The target is the Death on curing protein from the Rhizobium/Agrobacterium group.

Target sequence: MSAEPGWIELSEVIALNRAAVAITGEKHLLTNAVTLESAVMSPRNLFLYENEDDIGVLGCRLIVALSRAHAFIQGNKRTAWLSGIMFLNINGYDVILPSAEANTFIAEQITKVIQRDVTESEFFSSLDIFIVPL

The starting design is a 70-residue minibinder: MIELVDLVSFALKVFFRFVKKFYNIFEYLDENHQGLRFSREFLKYLFEVAPSFVKKFIENQKKKEKKKKK

The site is mostly helical. The target's L16, A19, I23, W81, L82, I85, M86 and I90 offer nonpolar surface, with charges at E12, K77, R78 and D94. The binder meets it with two helices and their connecting loop. All structures and binding effects here are computed, not measured.

## Step 1: S39A and E41S

Do S39A and E41S make the binder bind better?

Result: No, predicted binding stays about the same. Both positions, where the loop meets the second helix, only graze the target's A22 before and after, so probably little is at stake. The starting design remains the running best.

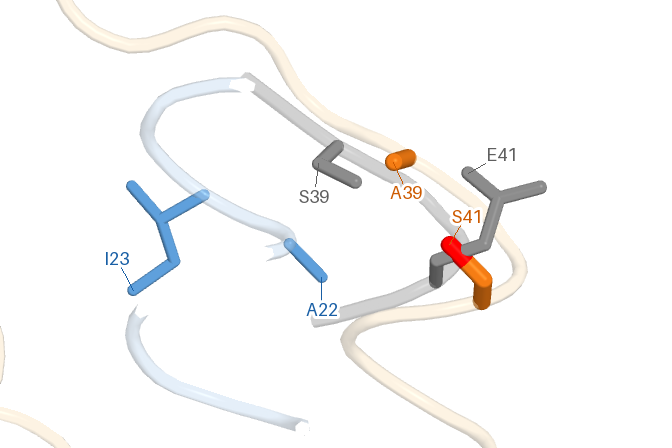
S39A and E41S near the target's A22 and I23, with old side chains gray, new ones orange and target residues blue. Each close-up shows one of several predicted models, with close polar atoms joined by dashes; a bond that most other predictions lack is treated as absent in the text.

## Step 2: V14I and K56D

What do V14I and K56D do to affinity?

Result: They lower predicted affinity sharply. The binder's V14 rests against the target's N89 and L134, while K56 forms a salt bridge with the target's E12. The variant cannot be placed reliably, so repulsion between aspartate and E12 is only a plausible explanation.

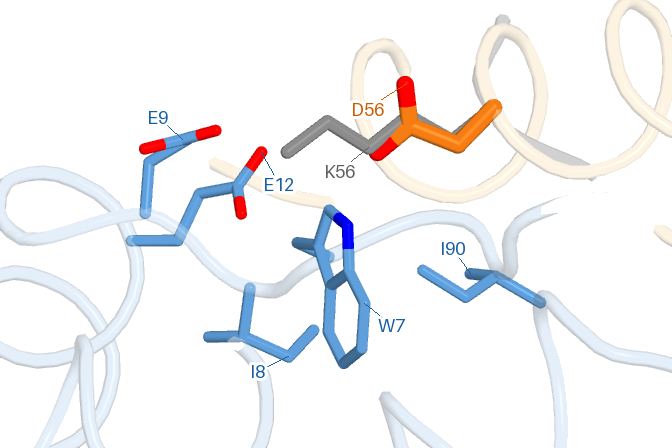
K56D, overlaid on the earlier pose, near the target's W7, E12 and I90.

## Step 3: R37K and N60Q

Do R37K and N60Q impair binding?

Result: No, modelled binding is left intact. Loop position 37 keeps its hydrogen bond to the target's I23, which uses only backbone atoms. Position 60 trades the target's N91 for P5 and G6. Neither change is kept.

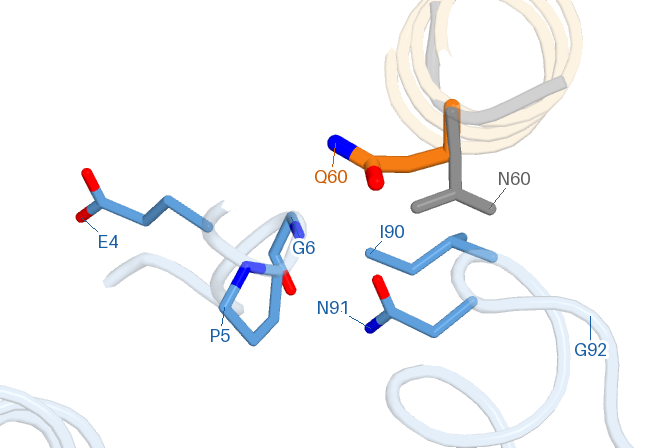
N60Q near the target's P5, G6, I90 and N91.

## Step 4: E41I and K56R

Do E41I and K56R strengthen or weaken the complex?

Result: They are predicted to weaken it. Position 41 remains peripheral, and arginine preserves lysine's links to the target's W7, E12 and I90. Some loop contacts disappear, but the local contacts do not explain the decline.

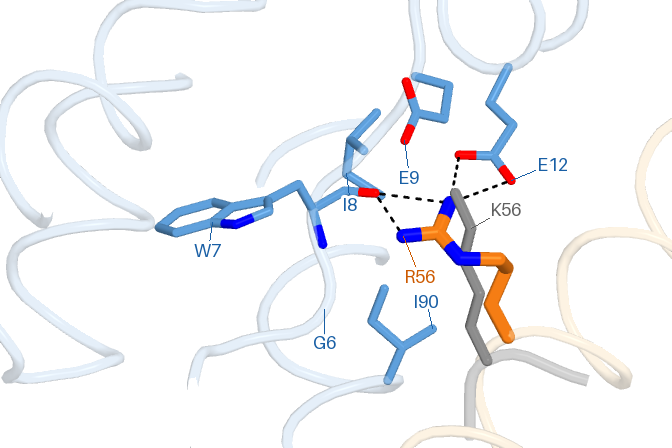
K56R near the target's W7, E12 and I90.

## Step 5: F18L and E31D

Should the F18L and E31D variant bind worse than the running best?

Result: Yes, it is expected to bind worse. In the first helix, the smaller leucine loses the target's L16 while retaining L82, I85 and M86. The binder's D31 gains a salt bridge to the target's K77, perhaps too little to offset the thinner packing.

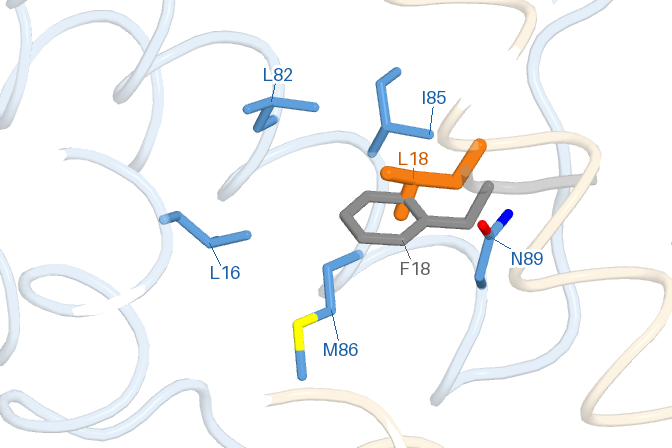
F18L among the target's L16, L82, I85 and M86.

## Step 6: I25S and L36F

Do I25S and L36F improve binding?

Result: No, computed binding is about the same. Position 25 leaves the target's W81, N103, I106 and A107 for R78 and L82, which may compensate. Loop position 36 still meets the target's I23. Neither change carries forward.

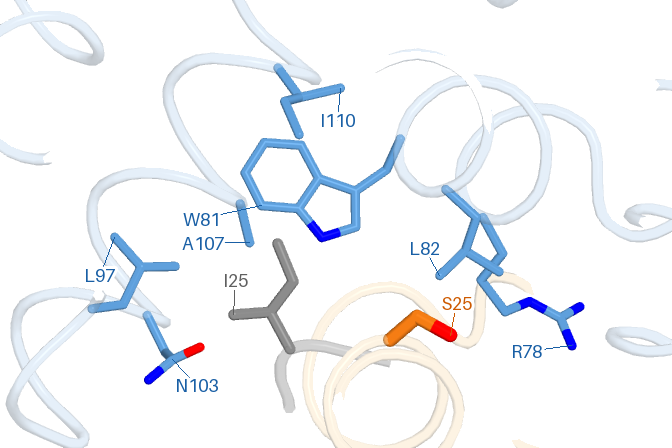
I25S near the target's R78, W81 and L82.

## Step 7: F18V and I25Q

How do F18V and I25Q affect affinity?

Result: They lower predicted affinity. Each position had several target partners, but valine retains only M86, and glutamine only W81, now with a hydrogen bond. Lost nonpolar packing is a likely cause, though neither change is isolated.

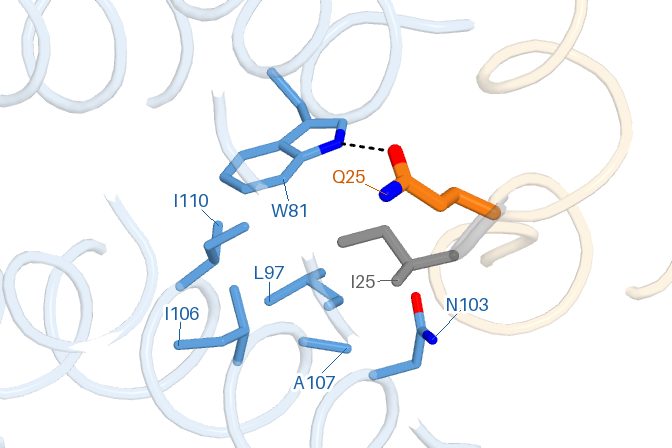
I25Q near the target's W81, N103 and A107.

## Step 8: Y28V and Q34R

Is binding impaired by Y28V and Q34R?

Result: No, it is predicted to hold roughly level. Position 28 gives up the target's T104 but keeps N103 and A107, while position 34 gives up the target's T24 but keeps E26. The lost contacts seem dispensable here, and the starting design stands.

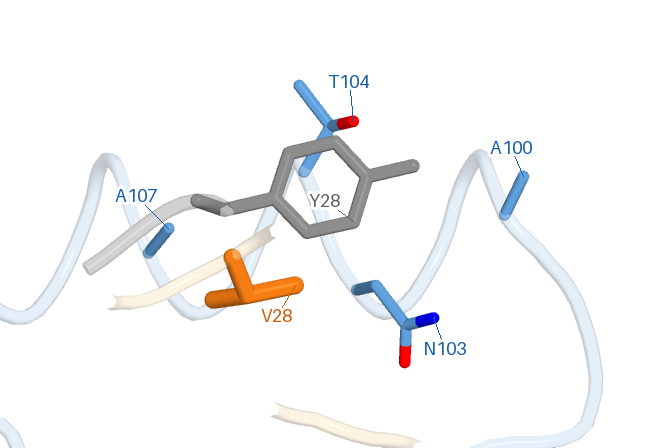
Y28V near the target's N103, T104 and A107.

## Step 9: F22V and Y23I

Is the complex stronger or weaker with F22V and Y23I?

Result: It is predicted to be stronger. In the first helix, valine keeps the target's L82 but releases A19, A20 and I23, and binder position 23 loses its marginal contact. The binder's L46 now reaches the target's A19, and L29 gains a backbone hydrogen bond to the target's R78. Removing a bulky ring may let the helices settle better. Both changes enter the running best.

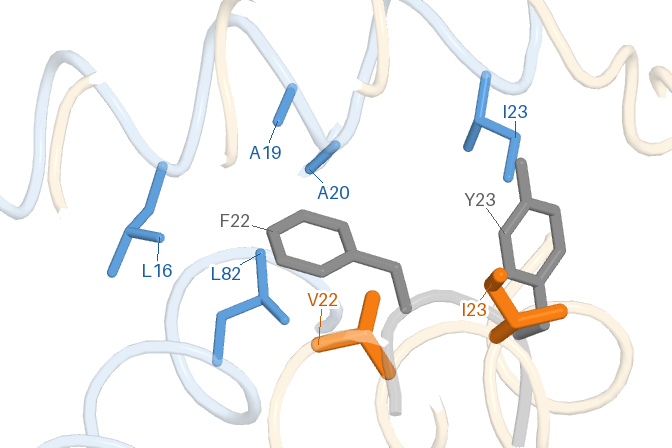
F22V and Y23I with the target's A19, A20, I23 and L82.

## Step 10: F18L and F42L

Should F18L with F42L bind worse than the new running best?

Result: Yes, far worse in the prediction. The binder's L18 misses the target's L16 and L82. L42, in the second helix, still touches the target's A19 and I23, but two loop-side hydrogen bonds vanish. Leucine probably fills these sites less fully than a broad aromatic ring.

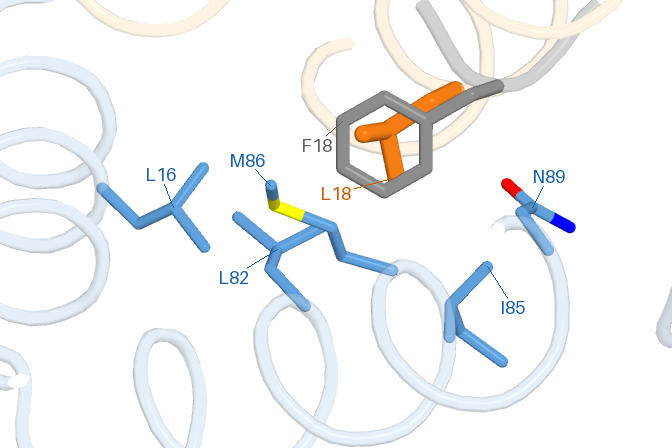
F18L with the target's L16, L82, I85 and M86.

## Step 11: L29I and Q34N

Do L29I and Q34N give tighter binding?

Result: No, modelled binding is worse. Isoleucine, branched close to the backbone, keeps its packing but loses the backbone hydrogen bond to the target's R78. The shorter N34 lets go of the target's T24 and E26. Other loop bonds go too, suggesting a loosened loop.

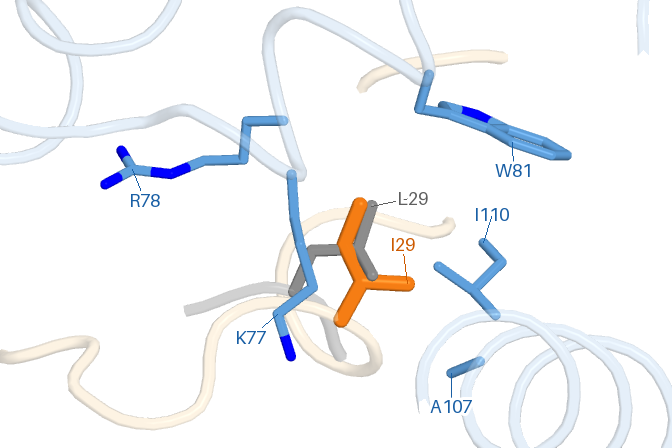
L29I near the target's K77, R78 and W81.

## Step 12: F53W and K56R

What happens to affinity with F53W and K56R?

Result: Computed affinity falls steeply. The larger tryptophan loses the target's I90, and the binder's N60 parts from the target's N91. Arginine again preserves lysine's partners. Added bulk may displace the second helix, and either change could contribute.

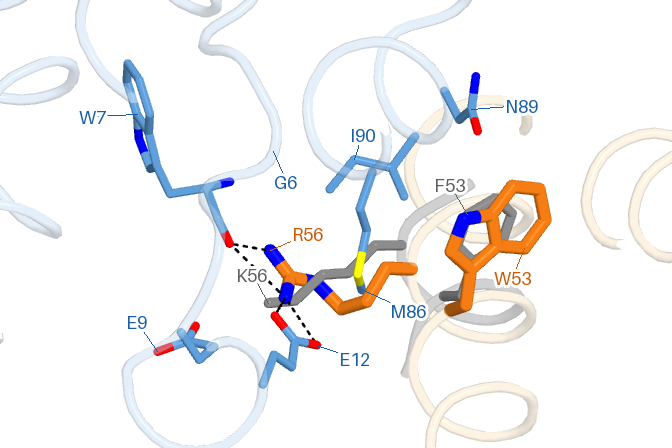
F53W and K56R near the target's E12, M86, N89 and I90.

## Step 13: I25L and L29F

Do I25L and L29F harm binding?

Result: Yes, predicted binding is impaired. Both residues still touch the target's W81, but the binder's position 29 and E31 lose their bonds to the target's R78. As with L29I, replacing this leucine may unsettle the neighbouring loop.

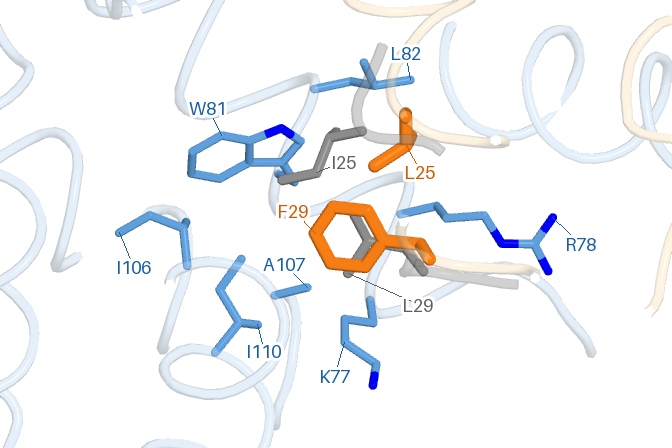
I25L and L29F near the target's K77, R78, W81 and I110.

## Step 14: R17H and F42L

Do R17H and F42L tighten or loosen the complex?

Result: They weaken it greatly in the model. Histidine, shorter and mostly neutral, loses the first helix's arginine salt bridge to the target's D94. L42 keeps the same target partners, yet it also figures in step 10's large drop, so the lost bridge may not be the whole cause.

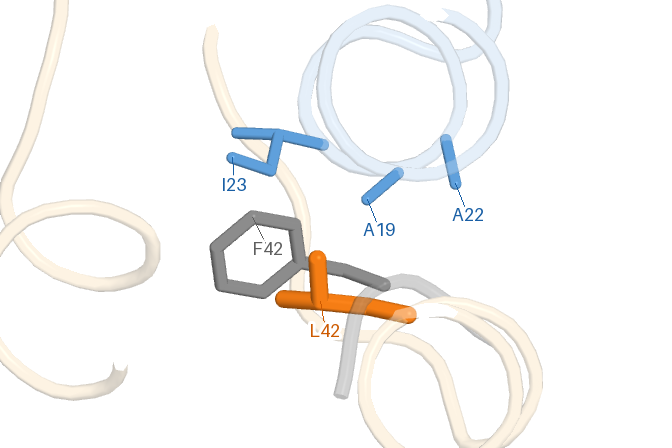
F42L near the target's A19, A22 and I23.

## Step 15: N32H and V49H

Should N32H with V49H bind worse than the running best?

Result: Yes, it is expected to bind far worse. Loop position 32 loses hydrogen bonds to the target's E26 and Q74. Position 49 shifts from the target's E12 and L16 to A15, perhaps because a polar ring fits poorly where compact valine sat.

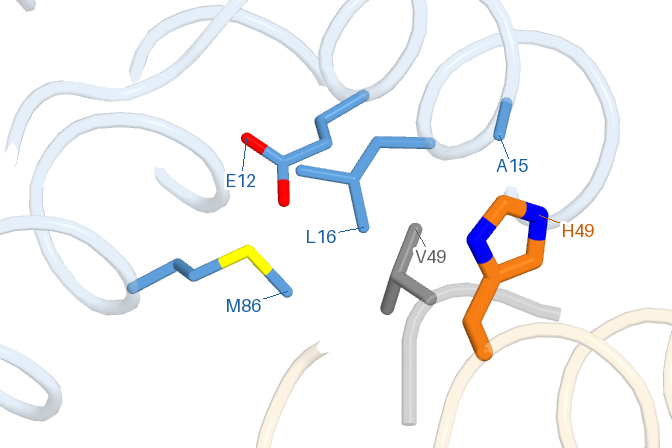
V49H near the target's E12, A15 and L16.

## Step 16: K21Q and N60Q

Do K21Q and N60Q make the binder bind better?

Result: Yes, predicted binding goes up. The binder's Q21 gives up a salt bridge to the target's D94, while Q60 again lies against the target's P5, G6 and I90. The binder's V22 and I25 gain the target's I85 and A107, respectively, suggesting a reseated first helix. N60Q brings no gain in step 3, which hints at K21Q, but the partner change and background differ. Both changes are kept.

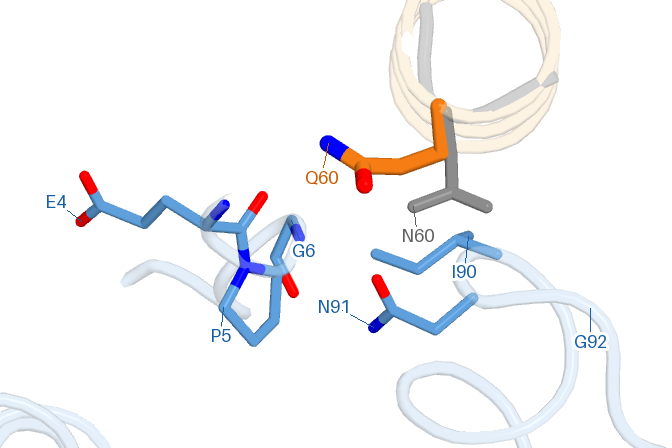
N60Q beside the target's P5, G6 and I90.

## The overall best

The best design carries K21Q, F22V, Y23I and N60Q, and is predicted to bind far better than the start.

Final sequence: MIELVDLVSFALKVFFRFVKQVINIFEYLDENHQGLRFSREFLKYLFEVAPSFVKKFIEQQKKKEKKKKK

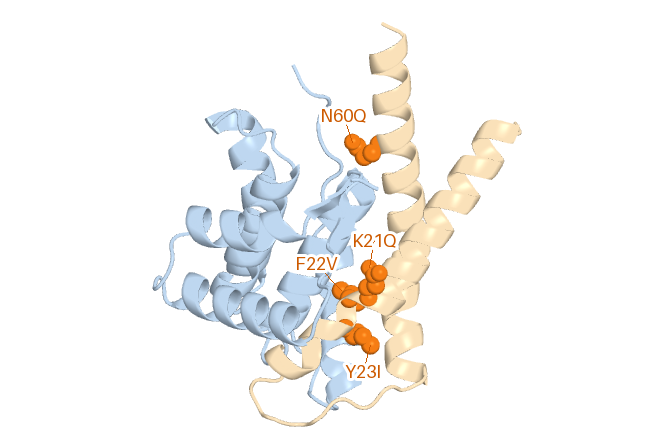
The final complex, with the target pale blue, the binder pale orange and the changed side chains as orange spheres.

## What does this target want?

Because the changes come in pairs, single-position preferences are inferences. On the binder's first helix, the predictions favor phenylalanine at 18 against the target's L82, I85 and M86, arginine at 17 for the target's D94, and leucine at 29 beside the target's R78 and W81. They also favor compact valine at 22 with isoleucine at 23, and neutral glutamines at 21 and 60 together.

In the loop and second helix, they favor hydrogen-bonding asparagine at 32, phenylalanines at 42 and 53, a small nonpolar residue at 49, and lysine at 56 facing the target's E12. Binder positions 28, 36, 37 and 39 appear tolerant of the changes tried. The predictions argue against shrinking 18 or 42, enlarging 49 or 53, replacing L29, or putting aspartate or even arginine at 56.